The starting design is an 89-residue minibinder aimed at a bacterial Ig-like domain-containing protein from Enterococcus.

Target sequence: SEFTVTVKEDKTNIKTKDSTLYVGEKWNPEDNFVSATDEDGKEIPWEDSRITKNGGSIDTSKSGVHKIKYTNKGKVKDVDSEFTVTVKDKLTLTVSEKLNFNEVKKSNKEQVVRREEVDKLKVTVNDGSRKGGWRLTAQINSSKDKLSPYVIFRDKNENDYHLDGSVTNIYVQPRQEHPLESSKIDIAEKWKKDTGILLKIPSKNPLAINCTYKTTITWNLVEGP

Starting binder: GIEDIDGKKVFYDFETGKITPSPPGATKYLITIKNKEQLERILKLIEKLPENFKEILKKEAEELFKKHPKGGTILLQFQEQEVEIKIKN

Structure prediction before any mutation:
Amino acid sequence: SEFTVTVKEDKTNIKTKDSTLYVGEKWNPEDNFVSATDEDGKEIPWEDSRITKNGGSIDTSKSGVHKIKYTNKGKVKDVDSEFTVTVKDKLTLTVSEKLNFNEVKKSNKEQVVRREEVDKLKVTVNDGSRKGGWRLTAQINSSKDKLSPYVIFRDKNENDYHLDGSVTNIYVQPRQEHPLESSKIDIAEKWKKDTGILLKIPSKNPLAINCTYKTTITWNLVEGP
Amino acid sequence: GIEDIDGKKVFYDFETGKITPSPPGATKYLITIKNKEQLERILKLIEKLPENFKEILKKEAEELFKKHPKGGTILLQFQEQEVEIKIKN
């Protein structure tokens, strides 16, 4: 007697991807599924019972890295795919909607104008991890207003940076191995009356008397790897 | 609308040019990129956003690829602030 054995490639497969969430966000396990195929290479949907969804629940109430594995249970072999879900601590920026400066009289001398009284200016970062790895920048985007050329950031060493130019680093918090004392960083409260965001108006002041001038600062909070 | 950027589902608002998911009340972007081709796709999707936002994304992506050749995720958050002065006689 004679028989034939045919060897056929088993195309059972599954593909997944990593994802990132903030603490308190709800994890949706389907978001990490990319595709799956049966032995013949035919697509299998996420809902199919052959797909074993290990880690159908993870604790997103605190930061952490979760390694999870989905399995496609084939007729001949099982195929796994591992991925990670990273839960990050919250990082937020709060900035007052307005920043007013003291009224100024015209002068034939250069004037450095201080912010209007110490009252309610807020520039605050809440770093939930307390581990840093972020920076706060400011810039005035392309603007045709008359005030933008005179808005500066003066650092603690009295270096002046014009905000209508390139992006200016206002505060840099390097990544720390050990948590900082506080999650809240009050950046504007660290400025003295003559540092931070100021106006520097040239000796030939082009601004007309009895006028109000406005511009807009764009603040950016950046967290990178 | 909803667009799938590099396998991550995001919400792209064609009227505002914003990419979601962002918490309500703040403009935040979690941007996952694996290579320079994906960066170029994202830059096209957000071309209507402010130039400084795009400039910052380009810079952070360059640093990301230097440290992590397979890419990663960048958080960007921005807020605007009105500045005012009055000139007196």
């Amino acid at each position: 007697s004679e028989f034939t054995v045919t060897v056929k490639e088993d195309k059972t497969n599954i593909k997944t991807k990593d994802s990132t969430l903030y603490v308190g966000e709800k994890w949706n396990p389907e978001d990490n599924f990319v595709s799956a195929t049966d032995e013949d290479g035919k697509e299998i949907p996420w809902e199919d019972s052959r797909i074993t969804k290990n880690g159908g629940s993870i604790d997103t109430s605190k930061s952490g890295v979760h390694k999870i594995k989905y399995t496609n249970k084939g007729k001949v072999k099982d195929v796994d795919s591992e991925f990670t879900v990273t839960v990050k601590d919250k990082l937020t920026l709060t900035v007052s909607e307005k920043l007013n400066f003291n009224e100024v009289k015209k002068s034939n001398k250069e004037q450095v104008v201080r912010r209007e009284e110490v009252d309610k200016l807020k520039v605050t970062v809440n770093d939930g991890s307390r581990k840093g790895g972020w920076r706060l920048t400011a810039q005035i985007n392309s603007s045709k207003d008359k005030l933008s050329p005179y808005v500066i950031f003066r650092d603690k060493n009295e270096n002046d940076y014009h905000l209508d130019g390139s992006v200016t680093n206002i505060y840099v918090q390097p990544r720390q191995e050990h948590p900082l004392e506080s999650s809240k960083i009050d950046i504007a409260e660290k400025w003295k009356k003559d540092t931070g965001i100021l106006l520097k108006i040239p000796s030939k002041n082009p601004l007309a008397i009895n006028c109000t001038y406005k511009t807009t600062i764009t603040w950016n909070l950046v967290e990178g790897p | 609308g909803i667009e799938d950027i590099d396998g991550k589902k995001v919400f792209y608002d064609f009227e505002t040019g914003k990419i979601t998911p962002s918490p309500p009340g703040a403009t935040k972007y979690l941007i996952t990129i694996k290579n320079k081709e994906q960066l170029e796709r994202i830059l096209k999707l957000i071309e209507k956003l402010p130039e400084n936002f795009k400039e910052i994304l380009k810079k952070e992506a360059e640093e990301l690829f230097k440290k992590h050749p397979k890419g990663g995720t960048i958080l960007l958050q921005f807020q605007e602030q009105e500045v005012e002065i009055k000139i007196k006689n």

The binder lays its fourth strand, roughly Leu75 to Ile87, alongside the target's Cys211 to Glu223, pairing backbone to backbone. Further along its length, this strand also hydrogen bonds to the target's stretch from Glu97 to Val104 on its other side. The binder's Val83, Ile85 and Ile87 point into a largely hydrophobic groove, while its second helix rests against the target around Asn220, Val222 and Pro225. All structures and effects described here are predictions from a structural model, unverified by experiment.

## Mutant 1: T20K/L76S/I85L

The T20K/L76S/I85L variant's engagement with the target likely intensifies, and by a wide margin. In the binder, Leu85 keeps the old isoleucine's contacts with the target's Val104, Leu147 and Leu199, but lets go of Phe101 and Val113. Ser76 only grazes the target's Val222, where leucine lay against it, and position 20 makes no steady contact before or after.

The gains appear elsewhere: the binder's Phe53 reaches target Thr218, Ile74 meets Gly224, and Glu60 trades a salt bridge with Arg135 for a hydrogen bond to Asn220. A smaller residue at 76 may let the helix settle differently, though no swap can be credited alone. All three carry forward in the new running best.

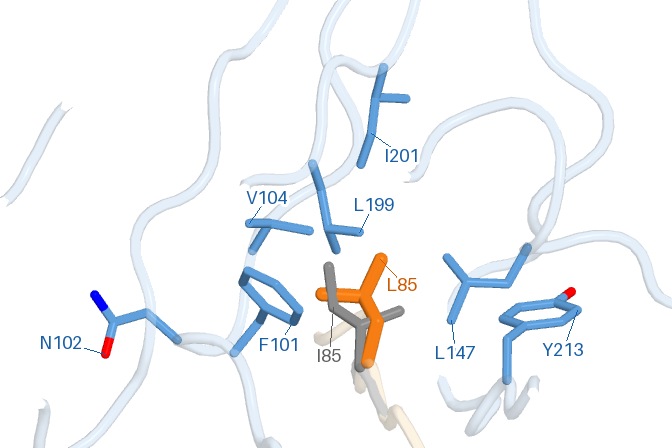
The I85L swap near the target's Phe101, Val104, Leu147 and Leu199, with the old side chain gray, the new one orange and target residues blue. Each close-up shows one of several predicted models, with close polar atoms joined by dashes; the text counts only contacts that most of the models share.

## Mutant 2: D6I/K88D

The binder bearing D6I/K88D is predicted to stick to the target better than the running best. Its loop residue 6 loses a faint contact with the target's Tyr22. At binder position 88, just past the fourth strand, aspartate keeps the backbone hydrogen bond to target Val104 but lies against Glu103 instead of Lys105. That brings like charges together, so the contacts do not explain the gain. Both swaps are kept, giving a new running best.

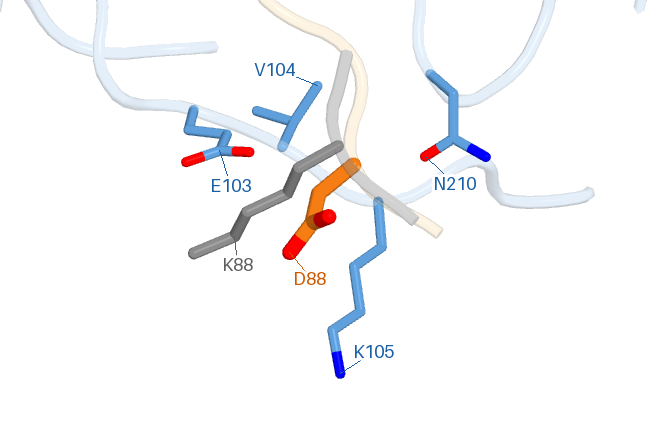
The K88D swap beside the target's Glu103, Val104 and Lys105.

## Mutant 3: L64Y/Q79F/Q81Y

Per the model, binding after L64Y/Q79F/Q81Y moves sharply downward relative to the running best. The mutant cannot be placed reliably, so only the old contacts offer clues. The binder's Leu64 touches target Pro225, Gln79 hydrogen bonds to the backbone of Leu93, and Gln81 bonds to the Ser96 backbone and to Trp219. Glutamine's slim amide suits such polar partners, and aromatic rings may be too bulky to stand in. The running best stays.

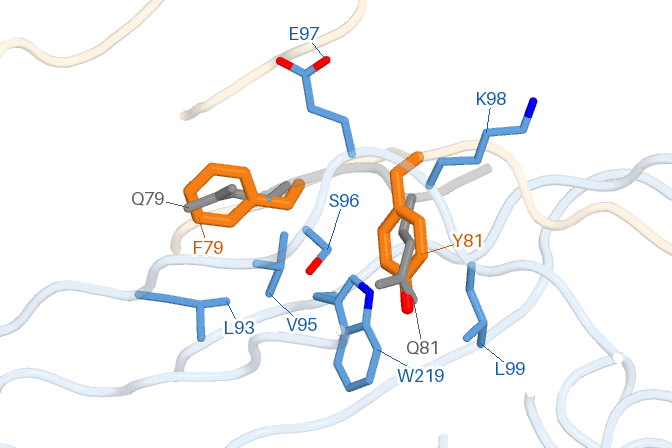
The Q81Y and Q79F swaps with the target's Leu93, Val95, Ser96 and Trp219.

## Mutant 4: L75N/E82Y

If L75N/E82Y is introduced into the binder, binding to the target is expected to weaken greatly. Both strand positions keep their backbone hydrogen bonds. Asn75 adds a hydrogen bond to the target's Glu223 but gives up leucine's contact with Tyr22, while Tyr82 leaves the target's Lys214 for Glu97 and Thr216. A new polar bond may be poor compensation for a lost hydrophobic contact, although either swap could be responsible. Neither is kept.

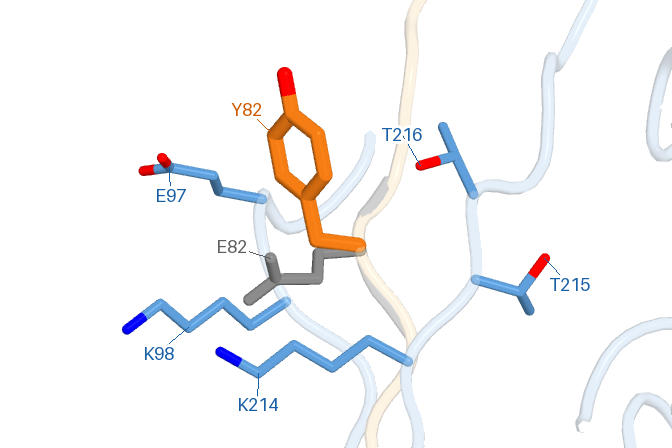
The E82Y swap among the target's Glu97, Lys214 and Thr216.

## Mutant 5: F11L/L75G/I87V

For the F11L/L75G/I87V variant, predicted affinity falls far below that of the running best. Gly75 has no side chain to offer the target's Tyr22, and binder position 11, on the first strand, loses its own light touch there. The shorter Val87 drops target Leu207 while picking up Val104 and Lys106. The binder's Phe53 and Glu60 also lose their partners.

Both mutants that remove Leu75 fare badly, which suggests that its side chain matters, though glycine's flexibility could also loosen the strand. These swaps are discarded.

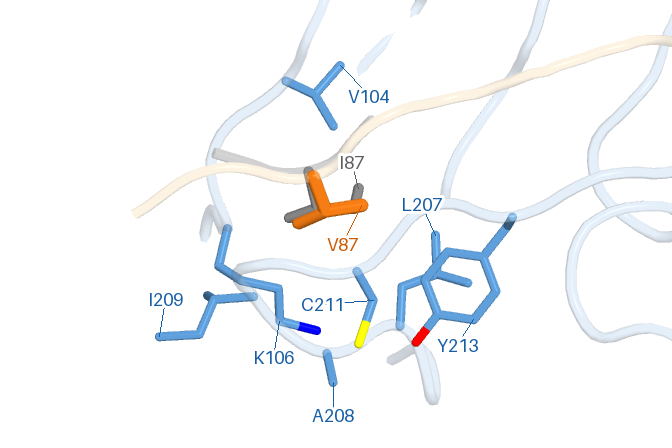
The I87V swap with the target's Val104, Leu207, Ile209 and Tyr213.

## Mutant 6: E55D/E84F

The predicted effect of E55D/E84F on binding the target is essentially nil. In the binder's helix, position 55 only brushes target Asn141 with either acid. On the strand, Phe84 keeps the backbone bonds to target Leu99 and Phe101, stays against Lys214, and exchanges Thr212 for Lys98. A ring can lie along the hydrocarbon part of a lysine, which may explain why the charge seems dispensable. The running best is unchanged.

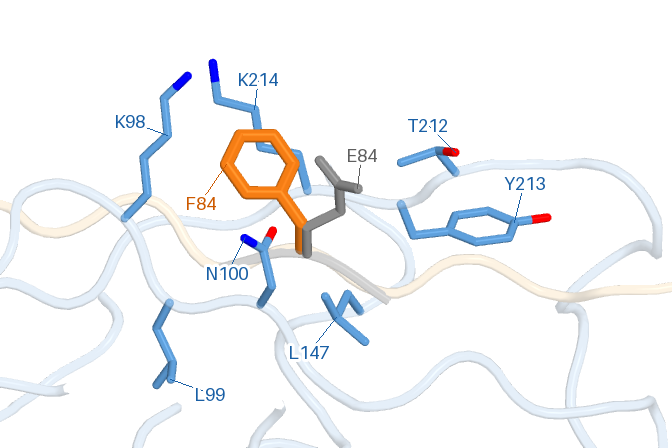
The E84F swap near the target's Lys98, Thr212 and Lys214.

## Mutant 7: K18H/N52S/E84T

The K18H/N52S/E84T variant's engagement with the target likely fades a great deal. In the running best, Lys18 on the binder's second strand forms a salt bridge with target Asp31, and the shorter, mostly neutral histidine loses it. Binder position 52 remains marginal near Asn141. Thr84 retains its backbone bonds and the target's Lys214, but not Thr212.

Since Phe84 also leaves Thr212 without evident cost, the salt bridge is a more plausible suspect, as is the altered set of helix contacts. Nothing is carried forward.

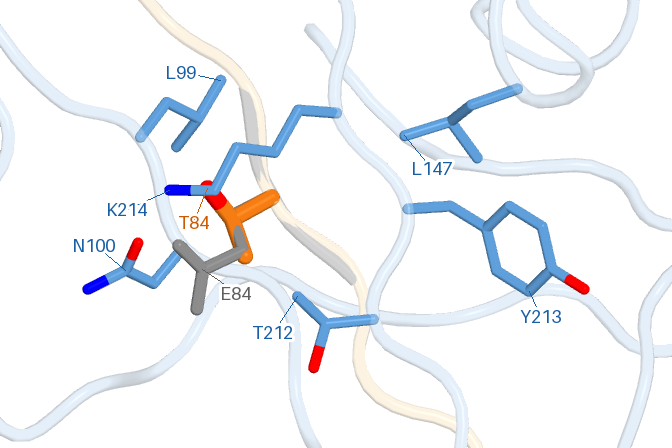
The E84T swap beside the target's Leu99, Thr212 and Lys214.

## Mutant 8: Q77I/F78Q/E82Q

The binder bearing Q77I/F78Q/E82Q is modelled to stick to the target much less well than the running best. Ile77 still pairs with target Leu221, but its nonpolar side chain cannot repeat glutamine's hydrogen bond to the Leu91 backbone. Gln78 meets the target's Thr218 and Asn220 as phenylalanine did, though without a broad hydrophobic face. Gln82 loses contact with target Lys214. The strand stays paired, so the penalty may lie in side-chain fit. The running best holds.

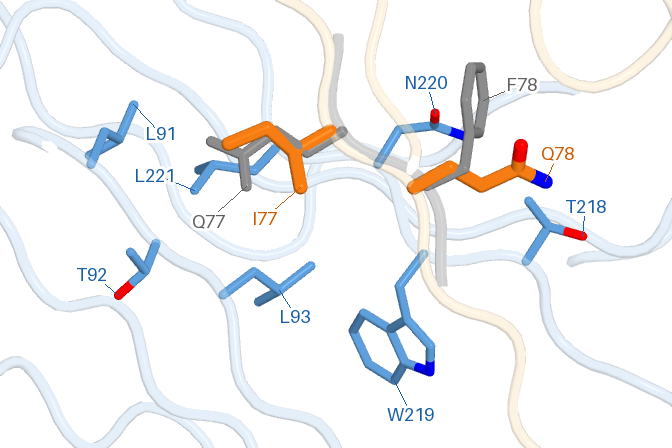
The Q77I and F78Q swaps with the target's Leu91, Thr218, Asn220 and Leu221.

## Mutant 9: E82I/L85W

Per the model, binding after E82I/L85W moves neither up nor down appreciably. Trp85 keeps leucine's partners in the target's groove, extends to Phe101, Ile201 and Leu207, and hydrogen bonds to the Asn102 backbone. The pocket appears roomy, yet the extra contact brings no net gain.

Ile82 loses target Lys214, which now forms a salt bridge with the binder's Glu84. Unless the two swaps offset each other, this points toward the companions of E82Y and E82Q as causes of the earlier drops. Neither swap is adopted.

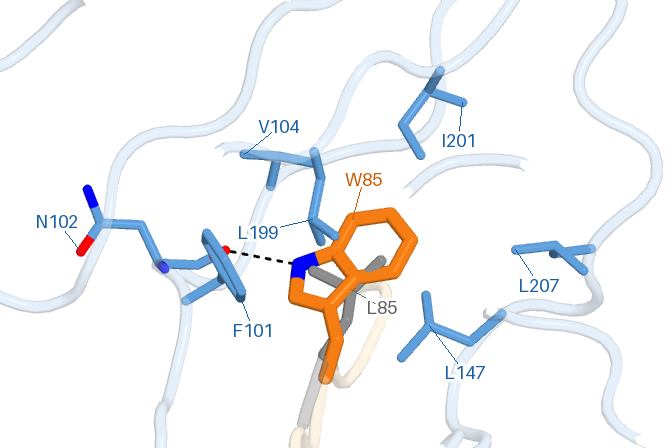
The L85W swap among the target's Phe101, Asn102, Ile201 and Leu207.

## Mutant 10: L64Q/S76D

If L64Q/S76D is introduced, binding to the target is predicted to weaken severely. The model finds no dependable arrangement for this complex. In the running best, the binder's Leu64 rests on target Pro225 and Ser76 hydrogen bonds to Asn220. Glutamine would make the first contact less hydrophobic, and aspartate would put a charge where a small neutral group sits. Either might unsettle this end of the interface, and both are dropped.

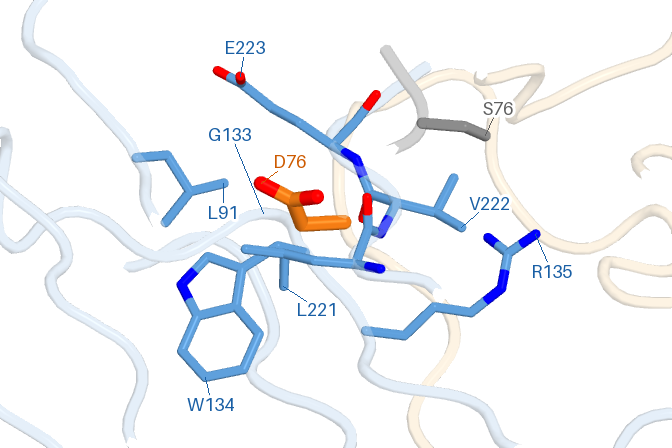
The S76D swap, with the mutant laid onto the earlier design's pose, near the target's Arg135, Leu221, Val222 and Glu223.

## Mutant 11: F53S/L85I

For the F53S/L85I variant, computed affinity stays about level with the running best. Ser53 in the binder's helix loses target Thr218, which the binder's Glu80 now touches and hydrogen bonds to. Ile85 regains the target's Phe101 and Val113, as in the starting design.

Leucine and isoleucine thus look interchangeable here, hinting that the first mutant's gain comes from its other swaps. The Phe53 contact also seems replaceable. The running best stays in place.

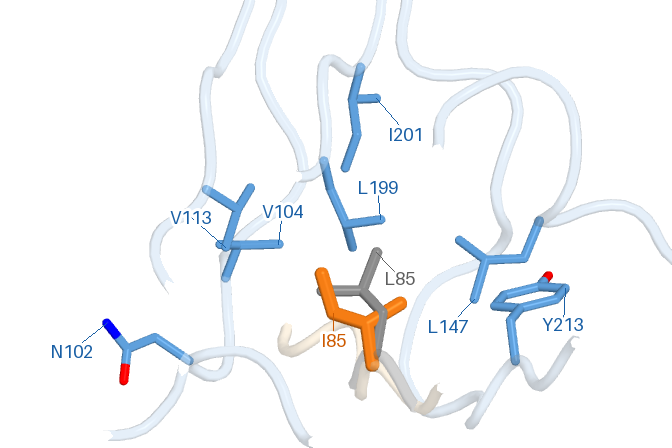
The L85I swap with the target's Val104, Val113, Leu147 and Leu199.

## Mutant 12: D88K/N89D

D88K/N89D has no appreciable predicted effect on binding to the target. Restoring lysine at binder position 88 removes the like-charge pairing with target Glu103 and renews contact with Lys105. The terminal Asp89, like the asparagine before it, only skims the target's Lys105, Ile209 and Asn210. The tail seems tolerant of charge changes, which leaves the source of the second mutant's gain uncertain. These swaps are not kept.

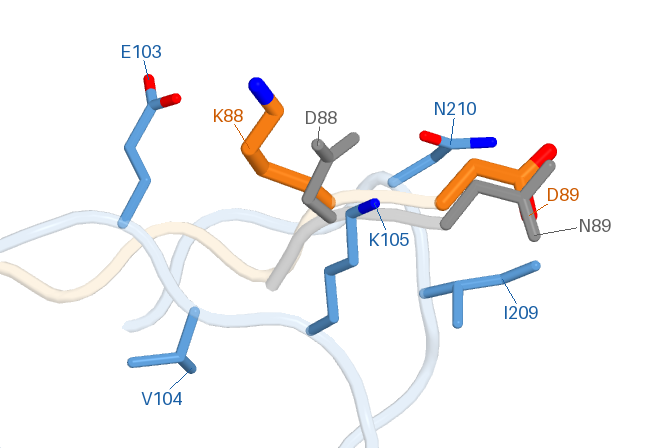
The D88K and N89D swaps near the target's Glu103, Lys105, Ile209 and Asn210.

## Mutant 13: S76F/F78Y/Q81E

The S76F/F78Y/Q81E variant's engagement with the target likely fades markedly. Phe76 leans on target Val222, as the original leucine did, and forfeits serine's bond to Asn220. The binder's Tyr78 and Glu60 lose Asn220 too, and Phe53 leaves Thr218. This partly reverses the first mutant's changes, consistent with position 76 favoring a small residue.

Glu81 still hydrogen bonds to the target's Ser96 and Trp219, but placing a charge beside Val95 and Leu99 may add to the cost. The running best is retained.

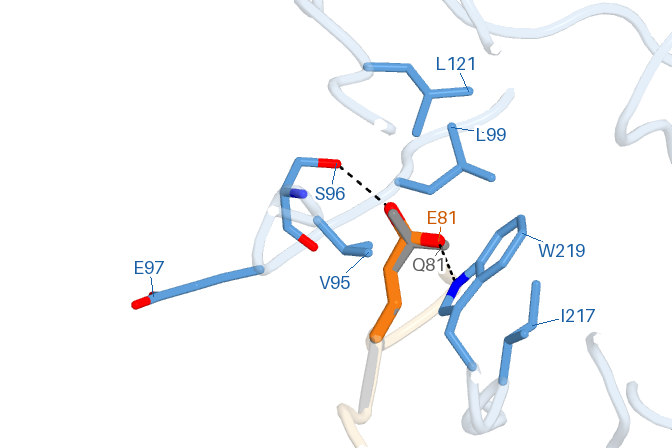
The Q81E swap among the target's Val95, Ser96, Leu99 and Trp219.

## Mutant 14: E51L/E80D/L85A

The binder bearing E51L/E80D/L85A is expected to stick to the target far worse than the running best. Helix position 51 remains at the fringe near target Asn141, and Asp80 keeps Thr216 while adding a hydrogen bond to Thr218. Ala85, however, reaches only the target's Leu147, losing Val104 and Leu199. An underfilled hydrophobic pocket is the likeliest cause, given that leucine, isoleucine and tryptophan all seem acceptable there. The mutant is set aside.

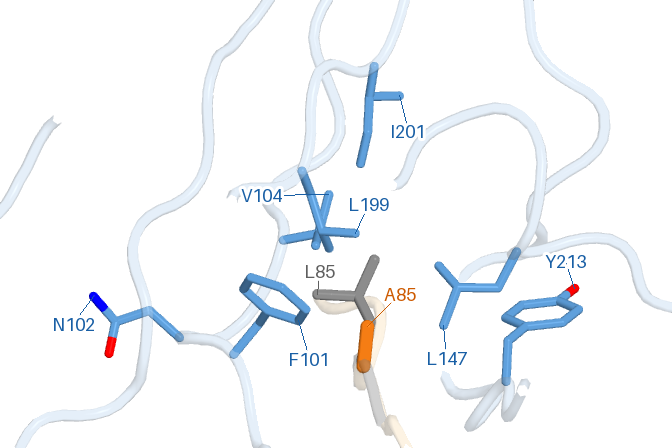
The L85A swap with the target's Val104, Leu147 and Leu199.

## Mutant 15: H68K/L85I

Per the model, binding after H68K/L85I moves steeply downward, and the mutant's placement is too uncertain to read contacts from. Ile85 is tolerated alongside F53S, so suspicion falls on H68K. In the running best, the ring of the binder's loop residue His68 lies against target Pro225, a fit that a flexible, charged lysine may not reproduce. Neither swap is taken up.

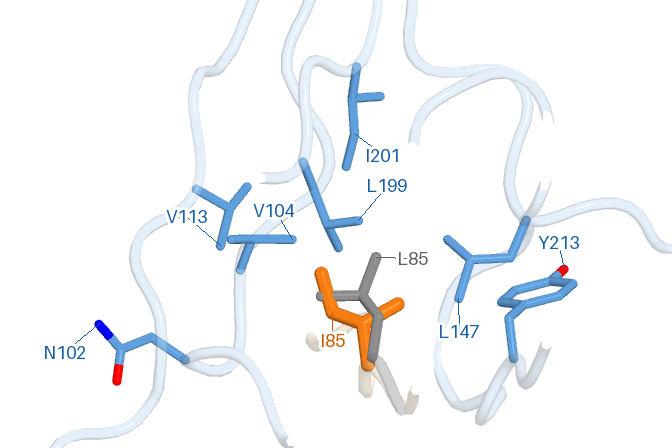
The L85I swap beside the target's Val104, Val113, Leu199 and Tyr213.

## What this target wants

The best design overall is mutant 2, which carries D6I/T20K/L76S/I85L/K88D and is predicted to bind far better than the start. Its interface is modelled with confidence, and includes salt bridges from the binder's Lys18 and Lys20 to the target's Asp31 and Glu25.

Final binder: GIEDIIGKKVFYDFETGKIKPSPPGATKYLITIKNKEQLERILKLIEKLPENFKEILKKEAEELFKKHPKGGTILSQFQEQEVELKIDN

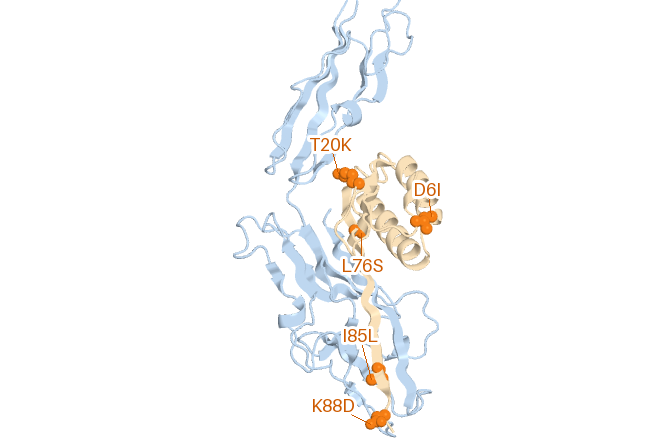
The whole final complex, with the target pale blue, the binder pale orange and the side chains that differ from the start as orange spheres.

The predictions favor a long binder strand that pairs with the target's backbone and fills its groove: valine at 83, a sizeable hydrophobic residue at 85 and isoleucine at 87. Where the groove offers backbone partners, they favor glutamines at binder positions 77, 79 and 81. Near the target's C-terminus, they favor a small, neutral serine at 76, Phe78 beside it, and Leu64 and His68 against target Pro225. The binder's Leu75 and Lys18 also look worth keeping for the target's Tyr22 and Asp31.

Binder positions 82, 84, 88 and 89 appear more forgiving, although tolerated swaps there bring no clear further gain. The predictions argue against a tiny residue at 85, bulk or charge at 76, aromatic rings at 79 and 81, and losing the side chains that meet the target's Tyr22 and Pro225. Because every mutant combines swaps, each of these preferences remains an inference.